Minibinder design against Nocardiopsis nucleotide exchange factor GrpE

Target sequence: MNPDEPVAPPETETDPCQEALTRLGQLQDLFVRRLSEDRDKRHLIEDLSDRLRAAEDGVVQEYLTPFVIGAARIIDRIDARAFTEAEAGHPPGSPGEQHLAFVRSLGSELVSLLEQHGVEQVRARVDDPFDPHLHDMVHLHGARAAHGSLRVHAVLRRGFQYRSRLLRPVRVVASVAAEGTEHPAP

Starting binder sequence: MSEPARLFYAYLVAVARGEVTDDLRERIREAYSSLTPAEKAEVYLEYARWREENPEAGAAFDR

All structures and binding outcomes described here came from computation, and none was measured.

Design 1. Following p.Arg29Met and p.Phe61Leu in the starting binder, the complex showed greatly impaired predicted binding. In that template, helix 2 residue Arg29 lay against target Pro132 and His133, while helix 4 residue Phe61 touched target His139 and hydrogen-bonded to it through the backbone. The variant had no reliable placement, and neither mutation could be singled out.

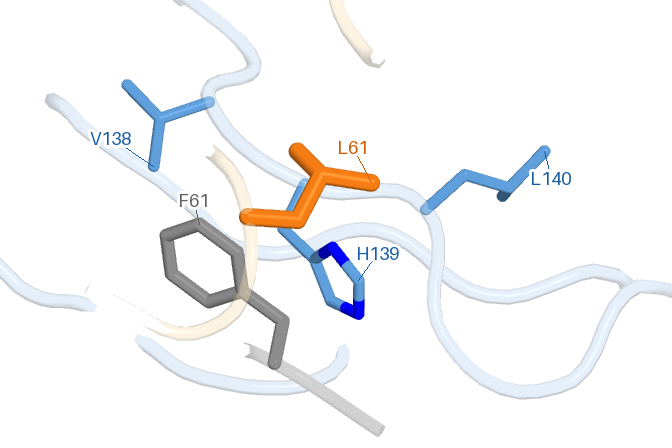
Binder p.Phe61Leu overlaid on the template pose near target Val138, His139 and Leu140, with the old side chain gray, the new one orange and target residues blue. Here and below, any dashes link polar atoms that lie close in one sampled model; the text goes by what most predictions agree on, which may be fewer bonds.

Design 2. With p.Ala41Ser and p.Phe61Asp, predicted binding went sharply down. Binder Ala41, in helix 3, had only grazed target His147, and aspartate replaced the ring beside target His139. Both mutations added polarity, but without a dependable model of the complex the cause remained unclear.

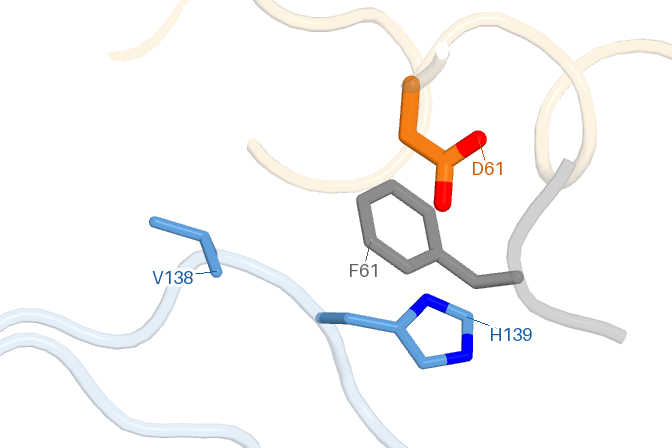
Binder p.Phe61Asp overlaid on the template pose near target Val138 and His139.

Design 3. The binder was changed by p.Ile28Ala and p.Arg29Gln, and severe impairment of modelled binding followed. The template's Ile28 had brushed target Pro132, next to the Arg29 contacts, and the variant found no convincing pose. Shortening both side chains may have weakened helix 2's support for this target loop.

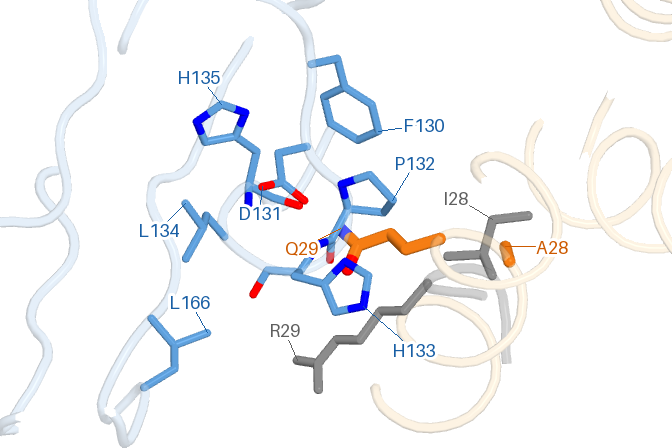
Binder p.Arg29Gln and p.Ile28Ala overlaid on the template pose near target Phe130, Pro132 and His133.

Design 4. Following p.Arg25Lys and p.Tyr47Glu, predicted binding was much weaker. Binder Arg25, in helix 2, had formed a salt bridge with target Asp136, and Tyr47, in helix 3, had covered target Leu140 and Ala143. No trustworthy pose emerged. Lysine kept the charge without arginine's broad hydrogen-bonding group, while glutamate replaced a ring at a nonpolar patch; either could have mattered.

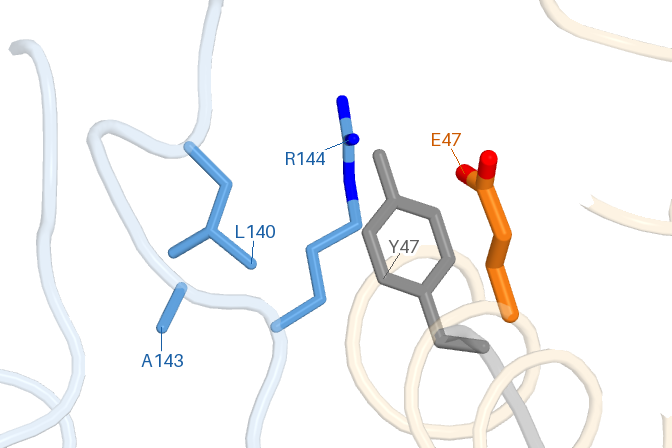
Binder p.Tyr47Glu with target Leu140, Ala143 and Arg144.

Design 5. With p.Val15Thr and p.Arg29Met, computed binding fell steeply. Binder Val15, in helix 1, had nestled against target Met137, Val138 and His139. Threonine has a similar shape but brings a hydroxyl that is costly to bury. The variant could not be placed reliably, and the simultaneous loss of binder Arg29 was an equally plausible cause.

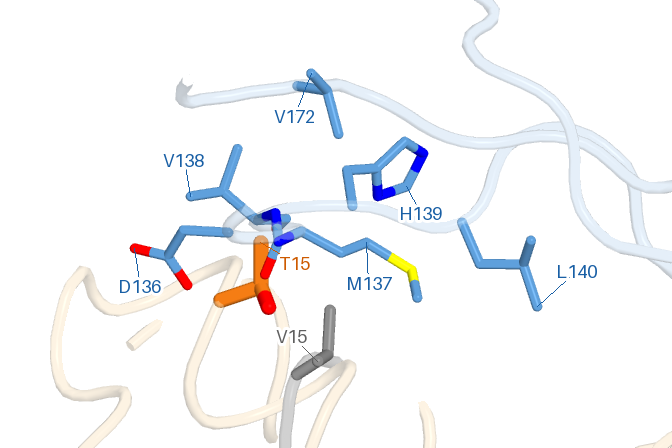
Binder p.Val15Thr overlaid on the template pose near target Met137, Val138 and His139.

Design 6. The binder received p.Ser33Asp and p.Ala48Glu, with essentially no net effect on predicted binding. In helix 2, Asp33 hydrogen-bonded to target His133, where serine had made no lasting contact. In helix 3, Ala48 had touched target Arg144, whereas Glu48 met target Ala143 and hydrogen-bonded to its backbone. Binder Tyr47 lost its contact with that alanine, which may have offset any gain. The template was retained.

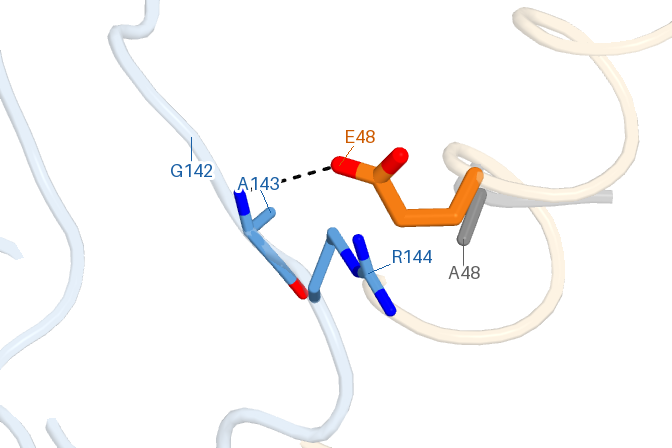
Binder p.Ala48Glu with target Gly142, Ala143 and Arg144.

Design 7. Following p.Leu45Ala and p.Phe61Asp, the complex showed improved predicted binding. Binder position 45, in helix 3, had no persistent target contact before or after, and Asp61 gave up the phenylalanine's interactions with target His139. The contacts therefore did not explain the gain, though they showed that Phe61 was dispensable here. Since p.Phe61Asp also appeared in design 2, suspicion for that loss shifted toward p.Ala41Ser or the pairing. This design became the template.

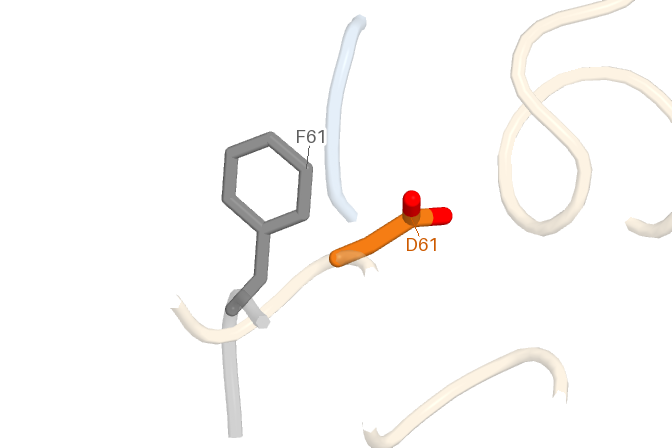
Binder p.Phe61Asp with the old binder overlaid on the new pose and no target residue close enough to draw.

Design 8. With p.Arg25Met and p.Tyr47Phe, predicted binding dropped far below that of the new template, and no credible pose was found. Methionine could not form the salt bridge to target Asp136, and phenylalanine lacked the hydroxyl of the ring that had lain on target Leu140 and Ala143. As in design 4, the two binder positions changed together and could not be judged separately.

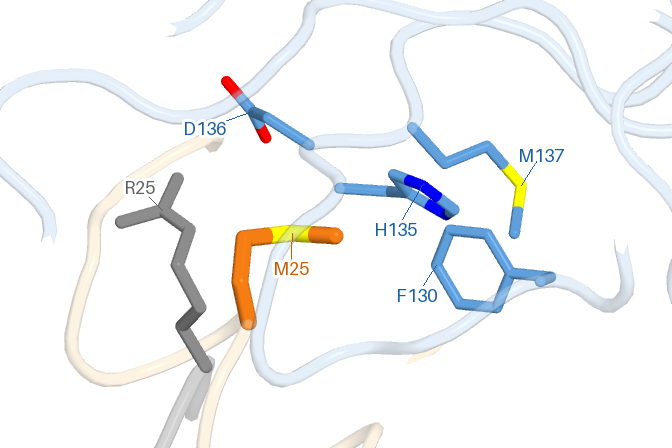
Binder p.Arg25Met overlaid on the template pose near target Phe130, His135, Asp136 and Met137.

Design 9. The binder was changed by p.Arg29Pro and p.Tyr44Glu, and modelled binding was heavily impaired. Binder Pro29 still touched target Pro132 and His133, with a backbone hydrogen bond to the latter, although proline can distort a helix. In helix 3, Tyr44 had rested on target His147, Gly148 and Val176 and hydrogen-bonded to the Gly148 backbone; Glu44 only skimmed target Gly148, Ser149 and Leu150. The pose moved, separating binder Leu12 from target Leu140 and breaking the hydrogen bonds from binder Tyr32 to the target Leu150 backbone and from binder Lys40 to target Ser149. Losing the ring probably contributed.

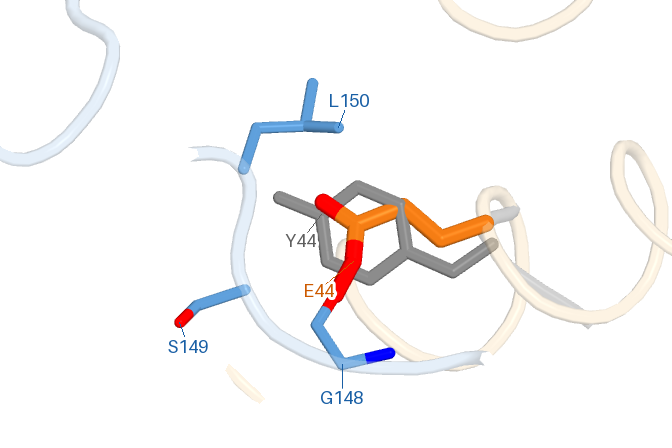
Binder p.Tyr44Glu near target Gly148, Ser149 and Leu150, with the old binder overlaid on the new pose.

Design 10. Following p.Val15Ala and p.Lys40Arg, the complex showed much poorer predicted binding. Binder Ala15 scarcely reached target Met137 and Val138 and no longer met His139, suggesting it was too small. In helix 3, Arg40 lost the lysine's hydrogen bond to target Ser149 and found no stable replacement. The binder shifted, and its Tyr32 again lost the hydrogen bond to the target Leu150 backbone.

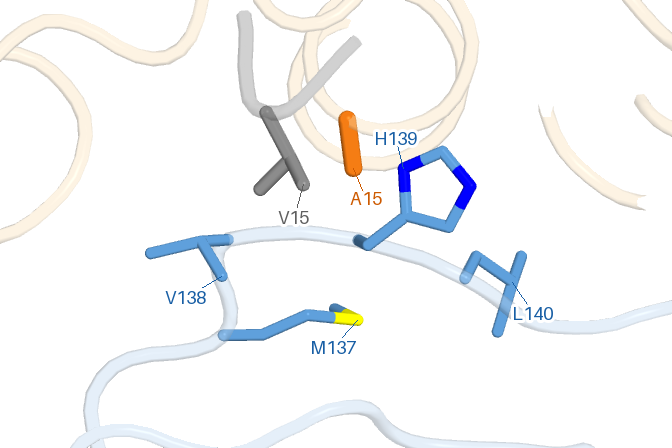
Binder p.Val15Ala with target Met137, Val138, His139 and Leu140.

Design 11. With p.Val15Thr and p.Tyr47Phe, computed binding went down substantially, leaving no well-defined pose. The binder gained a hydroxyl facing target Met137 to His139 and lost one from the ring beside target Leu140. Both mutations looked conservative, yet each had now appeared in two heavy losses, though never alone.

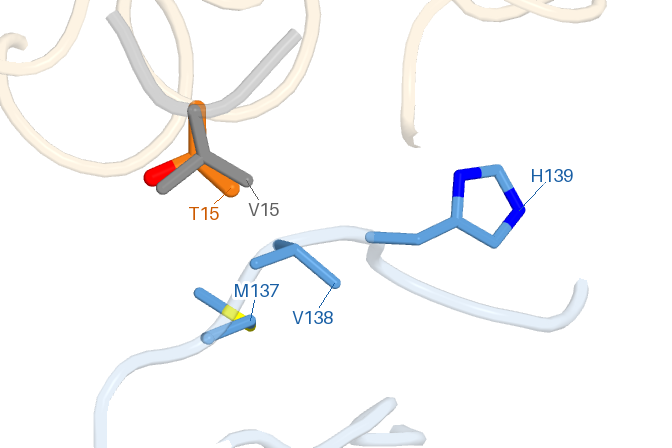
Binder p.Val15Thr with target Met137, Val138 and His139.

Design 12. The binder was changed by p.Glu39Asp and p.Lys40Tyr, and enhanced predicted binding followed. Position 39, in helix 3, made no sustained target contact with either side chain. Binder Tyr40 traded the lysine's hydrogen bond to target Ser149 for packing against target Gly148 and Ser149. Binder Tyr44 also reached target Ala146, while Tyr47 left target Ala143. A flat ring can lie close to the exposed backbone at a glycine, which may explain the gain, although the mutations were not separated. Both were carried into the template.

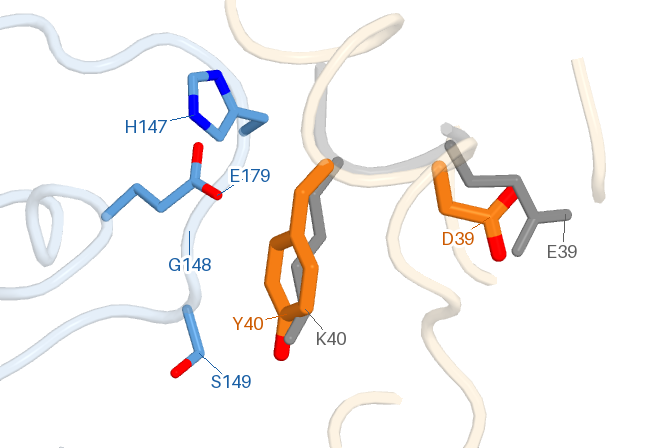
Binder p.Lys40Tyr and p.Glu39Asp with target His147, Gly148, Ser149 and Glu179.

Design 13. Following p.Ile28Leu and p.Ala48Gln, predicted binding was far weaker than the updated template's, and the binder had no reliable placement. Its Ile28 had only lightly touched target Pro132, and Ala48 no longer had a regular target contact. These sparse contacts did not account for the loss.

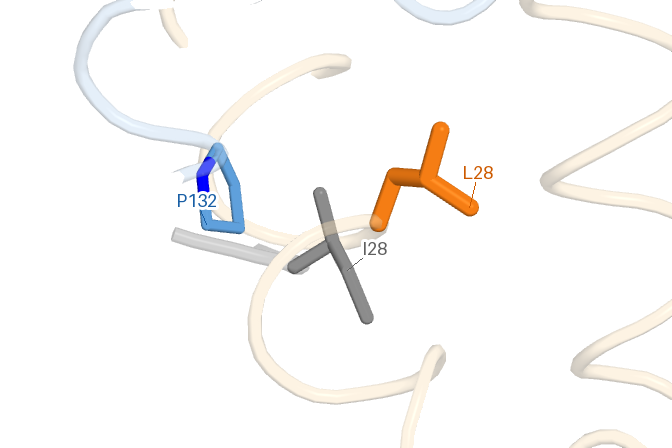
Binder p.Ile28Leu with target Pro132.

Design 14. With p.Ser33Pro and p.Glu52Ala, modelled binding stayed about level. Neither binder position 33 in helix 2 nor position 52 in helix 3 engaged the target consistently, before or after, which probably explained the tolerance. The template was kept.

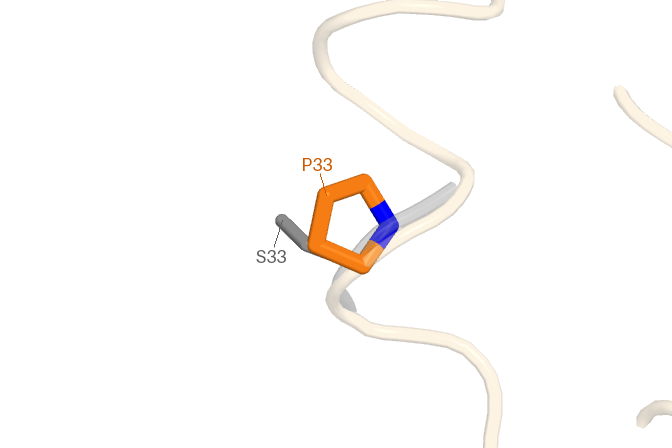
Binder p.Ser33Pro, with no target residue close enough to draw.

Design 15. The binder received p.Ala48Gln and p.Glu52Ala, and a large impairment of predicted binding followed, with no dependable pose. Neither position had held the target in the template. Because p.Glu52Ala was tolerated in design 14 and p.Ala48Gln recurred from design 13, glutamine was the likelier cause. Size alone was a poor explanation, since the similarly sized Glu48 had been tolerated on the starting template.

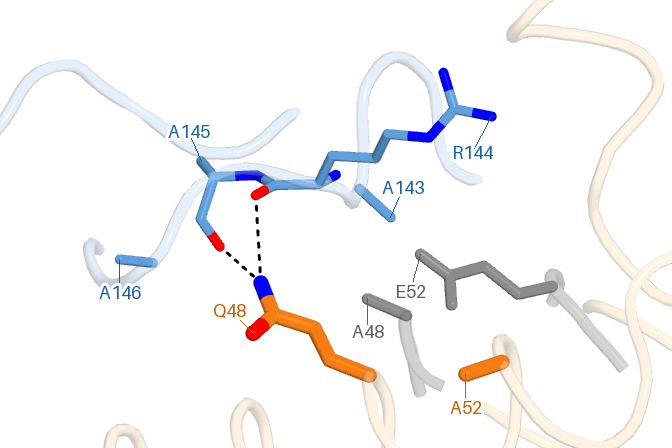
Binder p.Ala48Gln and p.Glu52Ala with target Ala143, Arg144, Ala145 and Ala146.

Design 12 was the best overall. It carried p.Glu39Asp, p.Lys40Tyr, p.Leu45Ala and p.Phe61Asp, had a confidently modelled interface, and was predicted to bind far better than the starting binder.

Final binder sequence: MSEPARLFYAYLVAVARGEVTDDLRERIREAYSSLTPADYAEVYAEYARWREENPEAGAADDR

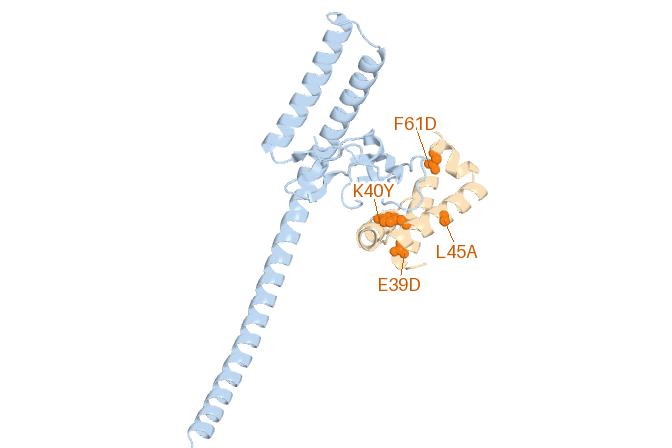
The whole final complex, with the target pale blue, the binder pale orange and side chains that differ from the start as orange spheres.

The predictions favored nonpolar side chains on binder helix 1: Phe8 against target Leu150, Tyr11 against target Phe130 and Met137, Leu12 against target Leu140, and Val15 against target Met137 to His139. On helix 2 they favored Arg25 for the salt bridge to target Asp136, and Arg29 to lie along target Pro132 and His133 and hydrogen-bond to the Pro132 backbone. Tyrosines supplied the rest. Binder Tyr32 covered target Phe130 and Pro132 and hydrogen-bonded to the Leu150 backbone. Binder Tyr40 lay on target Gly148 and Ser149, and Tyr47 on target Leu140. Binder Tyr44 spanned target Ala146 to Gly148, Leu150 and Val176, with a hydrogen bond to the Gly148 backbone.

Because mutations always came in pairs, the cautions are provisional. The predictions disfavored designs with a smaller or more polar residue at binder position 15, any tested replacement of Arg25, Ile28, Arg29, Tyr44 or Tyr47, or Arg40, Ser41 or Gln48. They left room for change at binder positions 33, 39, 45, 52 and 61, provided the nonpolar patch, both arginines and the tyrosine contacts stayed in place.